Designing a three-helix minibinder against a DUF6228 family protein

The site on this bacterial DUF6228 family protein poses a mixed chemical problem. Its loops put a tryptophan and other nonpolar side chains next to clusters of acids, with arginines scattered among them. A binder must cover the greasy patches, answer the acids with positive charge, and keep its own arginines from crowding those of the target. Every structure and every effect on binding described here was computed, taken from a structure prediction model's judgement of the interface; nothing was measured.

Target sequence: MVEEDKTSPAVHVGGGRPRAIKLCFHRLTRSFPEEQDDSMRDFLVTAHSEAVQIEVTVRPWAGDGLDVFLAELAEEFRGWNGARIWRSLERDLTLSAEHAGSHVQLTWGLHDRLPDDEWHFEATTDHAPGEAMRNLAIEMRTFLESEPLE
Starting binder sequence: DDDDELDDEIKKELIELMEQFVEILKERDGDDIRFDPAKFNFKSDDDVVDWFIDELEERDDPRDARDFKRYLRGLEKRVRERYERRRRRRRRR

Predicted structure:
């Protein structure tokens, strides 16, 4: 785990076991820092384990509604059919959510879209329905609304 | 031809950006901007972009067109940088 700024806002997902993939949403920055009224934000997503270190930059349009998407999943804690899909504006980050009865399975896609478009990576995290999903949605909203580093 | 390849990549990314904007607007607002790239015979990237900007400017939130214009300015630069990195890798082999 690389610790760059211990007081910076971040969201950690997964990693409940030593060998599990852990995702980190961090380093919120201004998308267009030279613009006078830029309110758009970029952030990094890293996927990390003992064997893997992968990173993408995500440039959402108004957060792309990731926090809202997660909140809607939390409201449907009793379940839904099939997969629910979310994608960031430039598709650097994707999310597929399935309700598997006792848990919600989130499949996160990290895509090398605009740097080089050479690879993609998927990682799955498991979450209790209801409160755990609600907490994730709140953490994501807090992160997306935090003060950017630049 | 290298210039033709770059232009095709930029056009592809422009279409994908416009499609994603439409999908996000549908989810956010329930609005329906009808954009079907298969129905457009694009003679110029500017024509498609101008049409799409006009559609966004007719919306209630003026930030939609502003934000799209900002992404558009950055898109060509990022695609060009990707293309040049790939070209340099091919030449070194």
């Amino acid at each position: 785990m690389v610790e760059e700024d211990k007081t910076s806002p971040a969201v950690h997902v997964g990693g409940g076991r030593p060998r599990a993939i852990k995702l980190c949403f961090h380093r919120l920055t201004r998308s267009f820092p030279e613009e006078q009224d830029d309110s758009m934000r970029d952030f990094l997503v890293t996927a990390h384990s003992e064997a893997v270190q992968i990173e993408v930059t995500v440039r959402p349009w108004a957060g792309d509604g990731l926090d809202v998407f997660l909140a809607e999943l939390a409201e449907e804690f009793r379940g839904w059919n099939g997969a629910r899909i979310w994608r960031s504006l430039e598709r650097d980050l994707t999310l597929s959510a399935e309700h598997a009865g006792s848990h919600v399975q989130l499949t996160w896609g990290l895509h090398d879209r605009l740097p080089d478009d050479e690879w993609h990576f998927e990682a799955t995290t498991d979450h209790a329905p209801g409160e755990a999903m609600r907490n994730l949605a709140i953490e994501m909203r807090t992160f997306l609304e935090s003060e950017p580093l630049e | 031809d290298d210039d033709d390849e770059l232009d095709d990549e930029i056009k592809k990314e422009l279409i994908e950006l416009m499609e994603q904007f439409v999908e996000i607007l549908k989810e956010r607002d329930g609005d329906d901007i009808r954009f079907d790239p298969a129905k457009f015979n694009f003679k110029s990237d500017d024509d498609v972009v101008d049409w799409f900007i006009d559609e966004l400017e007719e919306r209630d939130d003026p930030r939609d067109a502003r934000d799209f214009k900002r992404y558009l300015r950055g898109l060509e630069k990022r695609v060009r940088e990707r293309y040049e990195r790939r070209r340099r890798r091919r030449r070194r082999r």

The starting binder met the target mainly through helices 1 and 3. In the model, Leu17, Phe21, Ile24 and Leu25 of helix 1 covered target Trp61 and Leu89. Helix 3 brought a row of arginines to the target's acids, with Asp67 and Tyr71 among them. This design was the first baseline. Each candidate below was compared with the baseline of its moment and took its place only if predicted to be better.

1. The first candidate combined three helix 3 replacements: Arg66 to Ile, Asp67 to Gln and Arg70 to Leu. Together they were predicted to be strongly deleterious, and the baseline stayed. Arg66 and Arg70 had both formed salt bridges with target Asp37, while Asp67 had packed against Met40 and Trp61 and hydrogen-bonded to Trp61. The new complex was not modelled confidently, so its contacts cannot be read. Losing two positive charges opposite an acid is a likely contributor.

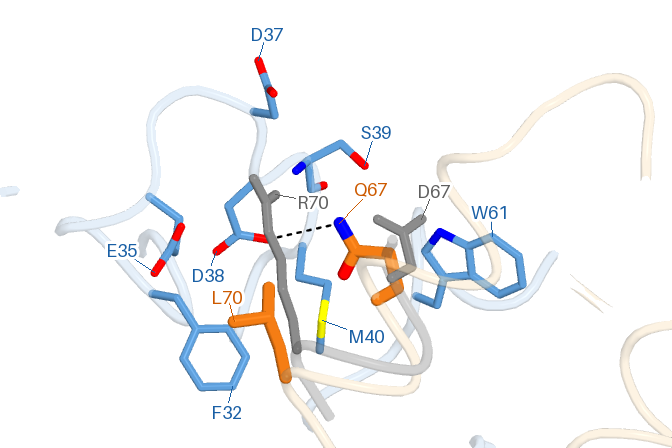
Arg70 to Leu and Asp67 to Gln, with the old side chains in gray, the new ones in orange and target residues, including Asp37, Met40 and Trp61, in blue. Each close-up shows one of several predicted models, with close polar atoms joined by dashes; only those that persist from model to model count as bonds in the text.

2. Next came Glu23 to Trp in helix 1 and Arg70 to Tyr in helix 3. Predicted binding was reduced, and the baseline was kept. Glu23 had made no steady contact with the target. Arg70 had packed on Phe32, Glu35 and Met40 of the target and paired with Asp37. No reliable new pose emerged, but tyrosine, though large enough to pack, carries no positive charge for the acids, which may have mattered.

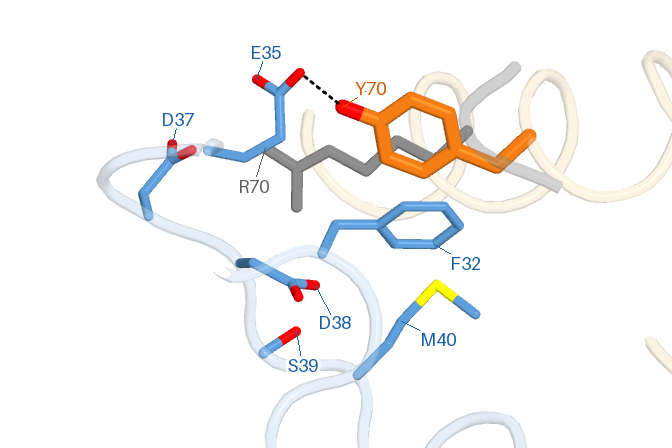
Arg70 to Tyr, shown with target residues Phe32, Glu35, Asp37 and Met40.

3. This candidate carried Glu16 to Asp and Gln20 to Phe in helix 1, plus Arg73 to Lys in helix 3. The set was predicted to be strongly deleterious, so nothing was carried forward. Glu16 had bridged target Arg91 and Arg113, Gln20 had packed on Leu89, and Arg73 had paired with Glu35. Aspartate and lysine preserve the original charges, so charge alone does not explain the drop. With the new interface unresolved, the cause stays open.

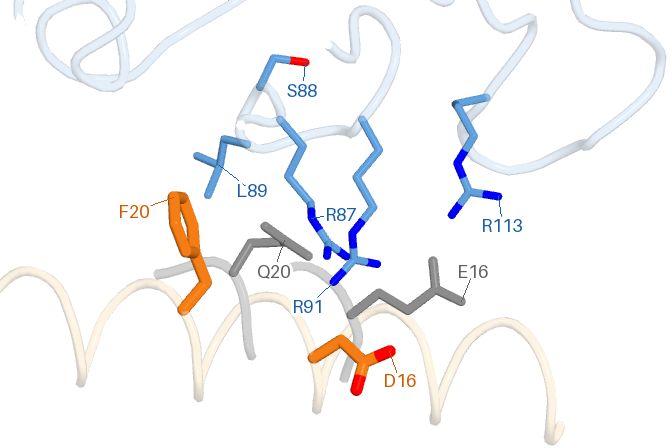
Gln20 to Phe and Glu16 to Asp, shown near target residues Arg87, Leu89, Arg91 and Arg113.

4. Glu16 to Asp and Gln20 to Phe were tried again, now with Arg85 to Ala in helix 3. Predicted binding was again greatly reduced, and the baseline held. Arg85 had hydrogen-bonded to the backbone of target Pro115 and formed a salt bridge with Asp116. Alanine can do neither with its side chain, a plausible part of the loss. The shared helix 1 pair could equally be involved, and the model gave no dependable view of the new contacts.

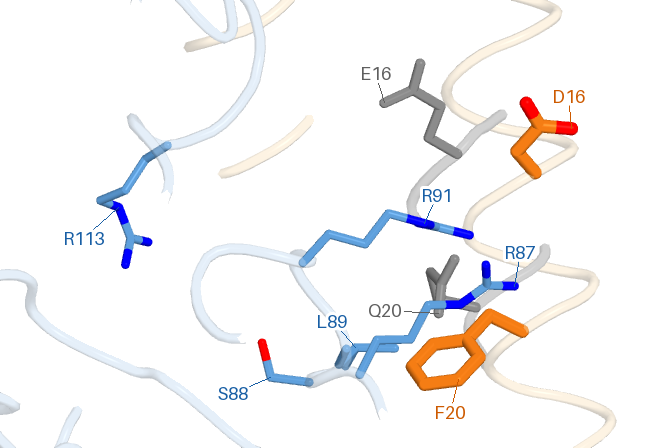
Gln20 to Phe and Glu16 to Asp in the candidate that also carried Arg85 to Ala, with target Arg87, Leu89, Arg91 and Arg113.

5. Glu16 to Pro in helix 1 was paired with Arg82 to Lys in helix 3. The pair was predicted to be deleterious, and the baseline was unchanged. Glu16 had its salt bridges to target Arg91 and Arg113; Arg82 had packed along Leu114, Pro115 and Asp116 and hydrogen-bonded to the backbone of Arg113, despite the like charge there. The complex could not be placed with confidence. Proline fits poorly inside a helix, so a disturbed helix 1 is a reasonable suspicion.

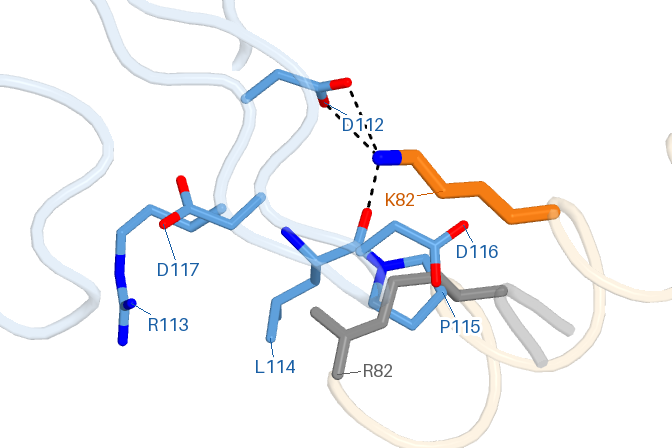
Arg82 to Lys, shown with target residues Arg113, Leu114, Pro115 and Asp116.

6. Three helix 3 positions changed here: Asp64 to Leu, Asp67 to Phe and Arg82 to Asn. Predicted binding fell sharply, and the baseline remained. Asp64 and Asp67 had both packed on target Trp61, Asp67 with a hydrogen bond as well, and Arg82 had lain along the loop from Arg113 to Asp116. No trustworthy pose was available for the new side chains. Phenylalanine adds greasy surface but cannot replace the polar contact of Asp67, which may be one factor.

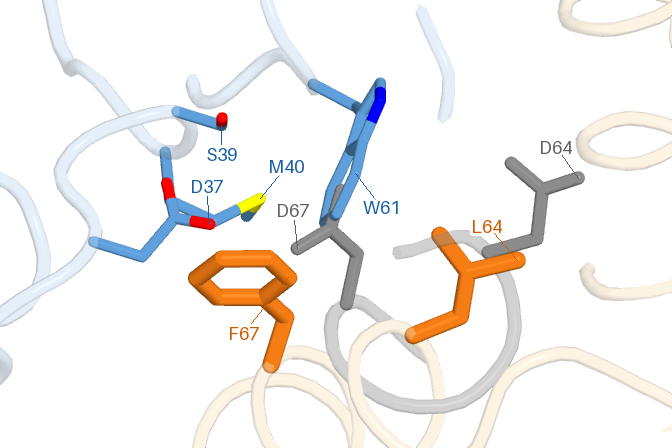
Asp67 to Phe and Asp64 to Leu, shown with target residues Asp37, Ser39, Met40 and Trp61.

7. Glu16 to Leu in helix 1 and Val79 to Leu in helix 3 were made together. They were predicted to be strongly beneficial, and both entered the new baseline. Neither leucine held a steady contact with the target, although Glu16 had bridged Arg91 and Arg113 and Val79 had grazed Leu114. The differences lay elsewhere: binder Phe68 now packed on Trp61, Arg78 on Arg59, and Arg82 paired with Glu90, while Glu13 lost its bridge to Arg113. Direct contacts of the new residues do not explain the gain, and the two were not separated.

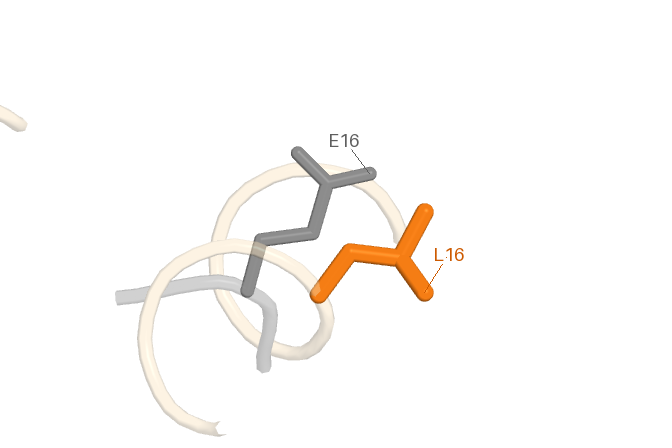
Glu16 to Leu, with the old binder laid onto the new pose and no target residue close enough to be drawn.

8. On this new baseline, Glu58 to Lys in a loop joined Arg63 to Lys and Arg82 to Lys in helix 3. The combination was predicted to be strongly deleterious and was dropped. Lys58, like Glu58, touched nothing steadily, and Lys63 gained a hydrogen bond to the backbone of target Asp37. Lys82, however, kept only packing on Leu114, whereas Arg82 had paired with Glu90, packed on Arg113 and hydrogen-bonded to the backbone of Leu114. Losing the bridge to Glu90 may have contributed.

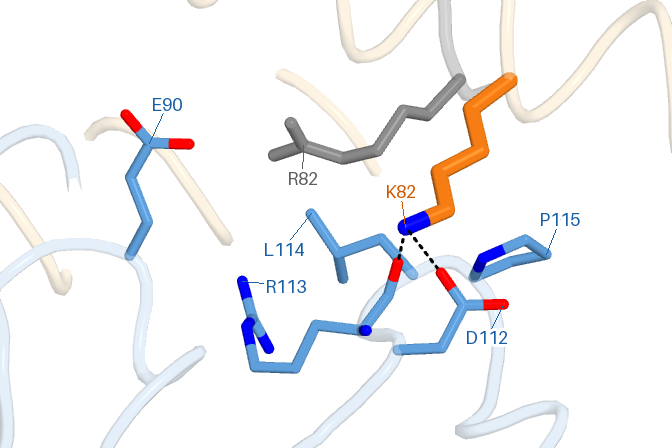
Arg82 to Lys, shown with target residues Glu90, Arg113, Leu114 and Pro115.

9. Leu17 to Gln and Gln20 to Phe in helix 1 were combined with Asp67 to Glu in helix 3. Predicted binding was much reduced, and the baseline stood. Gln17 still packed on target Leu89 and added a hydrogen bond to its backbone, while Phe20 moved from Leu89 to Arg87. Glu67 left Trp61 for Ser39 and came close to Asp38. That meeting of like charges is a possible cause; Tyr71 also lost its packing on Trp61.

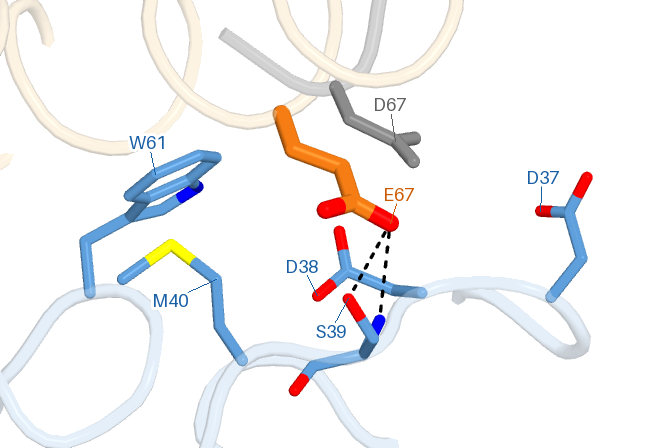
Asp67 to Glu, shown with target residues Asp38, Ser39, Met40 and Trp61.

10. Tyr71 to Leu and Arg89 to Glu, both in helix 3, were tested next. The model predicted a strongly deleterious effect, and the baseline was retained. Tyr71 had packed on target Met40, Pro60, Trp61 and Leu89 and hydrogen-bonded to the backbone of Arg59; Leu71 kept only Met40. Glu89 lost the salt bridge that Arg89 had made with Asp116. The binder also shifted on the target. Leucine's lack of an aromatic ring and hydroxyl probably weakened this central contact, though the charge reversal at 89 may share the blame.

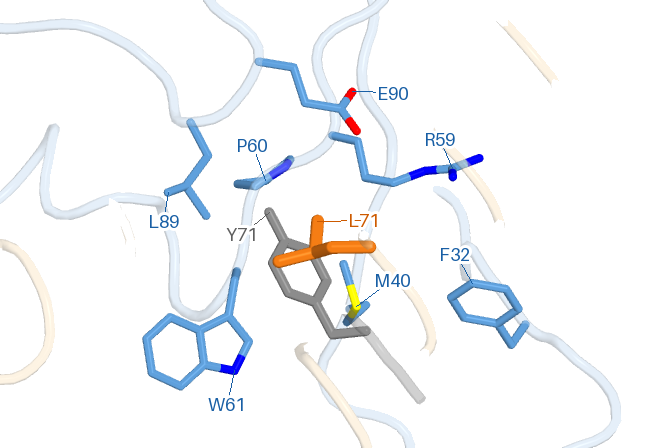
Tyr71 to Leu, shown with target residues Met40, Arg59, Pro60, Trp61 and Leu89.

11. Arg28 to Glu in helix 1 was joined by Asp67 to Ser and Arg86 to Leu in helix 3. This candidate, too, was predicted to bind far less well, leaving the baseline in place. Arg28 had packed on target Ala62 and Arg86 on Pro115 and Asp116; their successors touched nothing steadily. Ser67 exchanged Trp61 for a hydrogen bond to Asp38, and the whole pose moved. Removing positive charge beside Asp116 may have hurt, but the shift obscures individual effects.

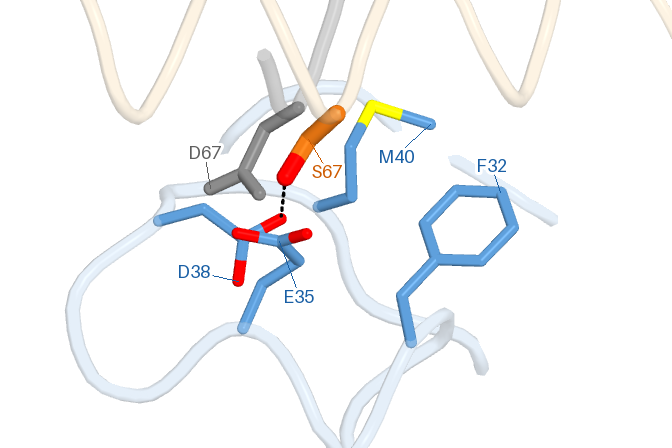
Asp67 to Ser, with the old binder laid onto the new pose and target residues Phe32, Glu35, Asp38 and Met40.

12. Helix 3 then received Phe68 to Val, Arg82 to Lys and Arg89 to Ala. Predicted binding was reduced, and the baseline was kept. Val68 still packed on target Trp61, and Lys82 kept the salt bridge with Glu90 while packing on Leu114 instead of Arg113. Ala89 lost the bridge to Asp116, though binder Arg86 formed one with that same acid. Valine's smaller, non-aromatic surface against tryptophan is one possible weakness among the three.

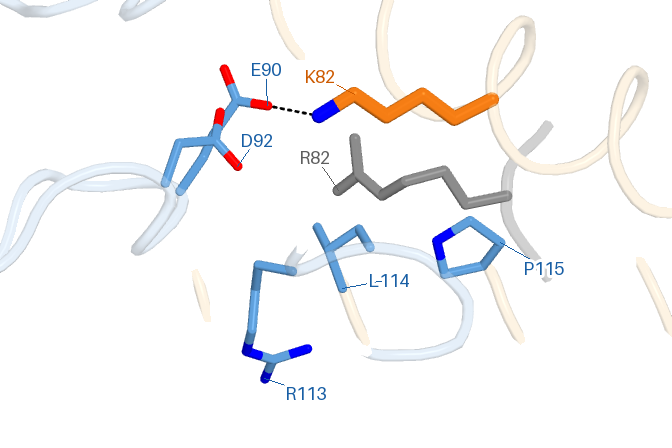
Arg82 to Lys in the candidate that also carried Phe68 to Val and Arg89 to Ala, with target Glu90, Arg113 and Leu114.

13. Gln20 to Phe in helix 1 came with Arg63 to Lys and Leu79 to Ile in helix 3. Predicted binding was improved, and all three replacements joined the baseline. Phe20 packed on target Arg87 where Gln20 had packed on Leu89. Lys63 only grazed Asp37 and Ser39, and residue 79 stayed out of steady contact. Asp67 gained a hydrogen bond to Ser39 and Tyr71 packed on Arg59, while Leu25 left Trp61. An aromatic ring can pack well against an arginine side chain, a plausible but unisolated source of the gain.

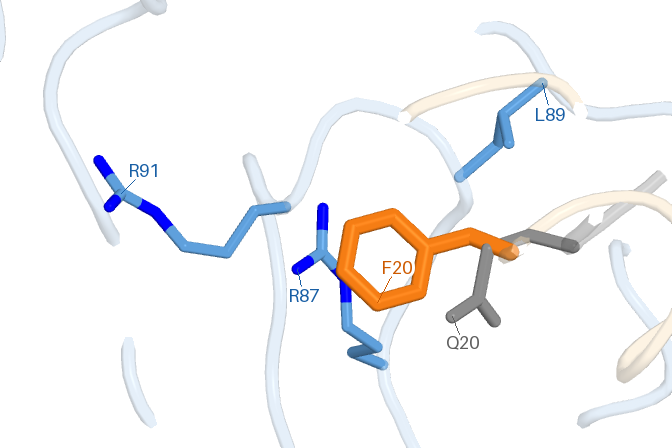
Gln20 to Phe, shown with target residues Arg87, Leu89 and Arg91.

14. Leu16 to Asp and Phe21 to Gln in helix 1 were made alongside Arg66 to Lys in helix 3. They were predicted to be strongly deleterious, and the baseline did not change. Residue 16 lacked steady target contact before and after. Gln21 kept its packing on target Leu89 but lost Trp61, and Lys66 lost the salt bridge that Arg66 had made with Asp37. The loss of aromatic surface facing Trp61 is a likely contributor.

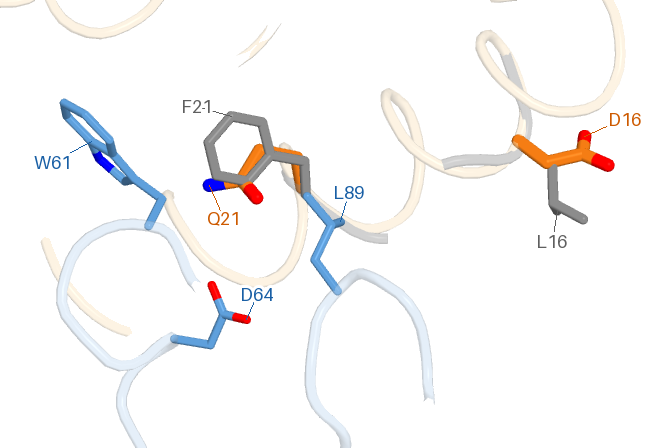
Phe21 to Gln and Leu16 to Asp, shown with target residues Trp61, Asp64 and Leu89.

15. Leu16 to Asp returned, this time with only Arg82 to Lys in helix 3. Predicted binding was again strongly reduced, and the baseline survived. Asp16, like Leu16, made no steady contact. Lys82 packed on target Arg113, Leu114 and Pro115 and hydrogen-bonded to the backbone of Arg113, but gave up the salt bridge with Glu90. That lost pairing may matter, yet the pair of replacements does not show which one did the harm.

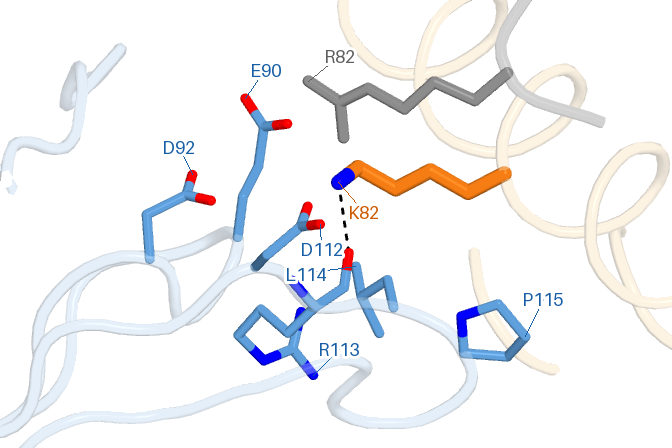
Arg82 to Lys in the candidate that also carried Leu16 to Asp, with target Glu90, Arg113, Leu114 and Pro115.

The best design overall was the baseline set by candidate 13, predicted to bind far better than the start. It differs from the starting binder by Glu16 to Leu, Gln20 to Phe, Arg63 to Lys and Val79 to Ile.

Final binder sequence: DDDDELDDEIKKELILLMEFFVEILKERDGDDIRFDPAKFNFKSDDDVVDWFIDELEERDDPKDARDFKRYLRGLEKRIRERYERRRRRRRRR

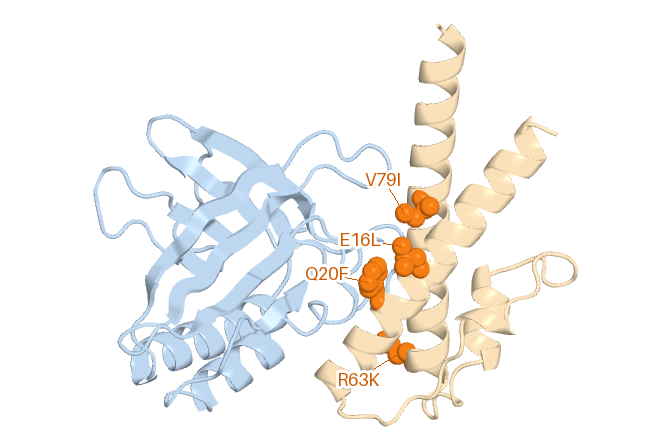
The whole final complex, with the target in pale blue, the binder in pale orange and the side chains that differ from the start as orange spheres.

What this target wants from a binder, as far as the predictions go, is a greasy, partly aromatic helix 1 beside an arginine-rich helix 3. On helix 1, they favor nonpolar side chains at 17, 21 and 24 over target Trp61, Asp64 and Leu89, and phenylalanine at 20 against Arg87, although that replacement succeeded only in some company. Leucine is favored at 16 despite making no steady contact; aspartate there appeared only in losing combinations.

On helix 3, the predictions favor keeping Tyr71, which spans Met40, Arg59, Pro60, Trp61 and Leu89, and Phe68 on Trp61. They also favor Asp67: glutamine, phenylalanine, glutamate and serine all came in candidates predicted to be much worse. Arginine is favored at 66 and 70 near Glu35 and Asp37, at 82 near Glu90, and at 85 and 89 near Asp116. Lysine at 82 never appeared in an improved candidate, even when it kept the bridge to Glu90, but it was never tested alone.

The predictions advise against stripping positive charge from the surface facing these acids, placing proline within helix 1, or trading away the aromatic contacts around Trp61. Most replacements were tested in groups, so these are preferences for whole combinations more than proven roles for single residues.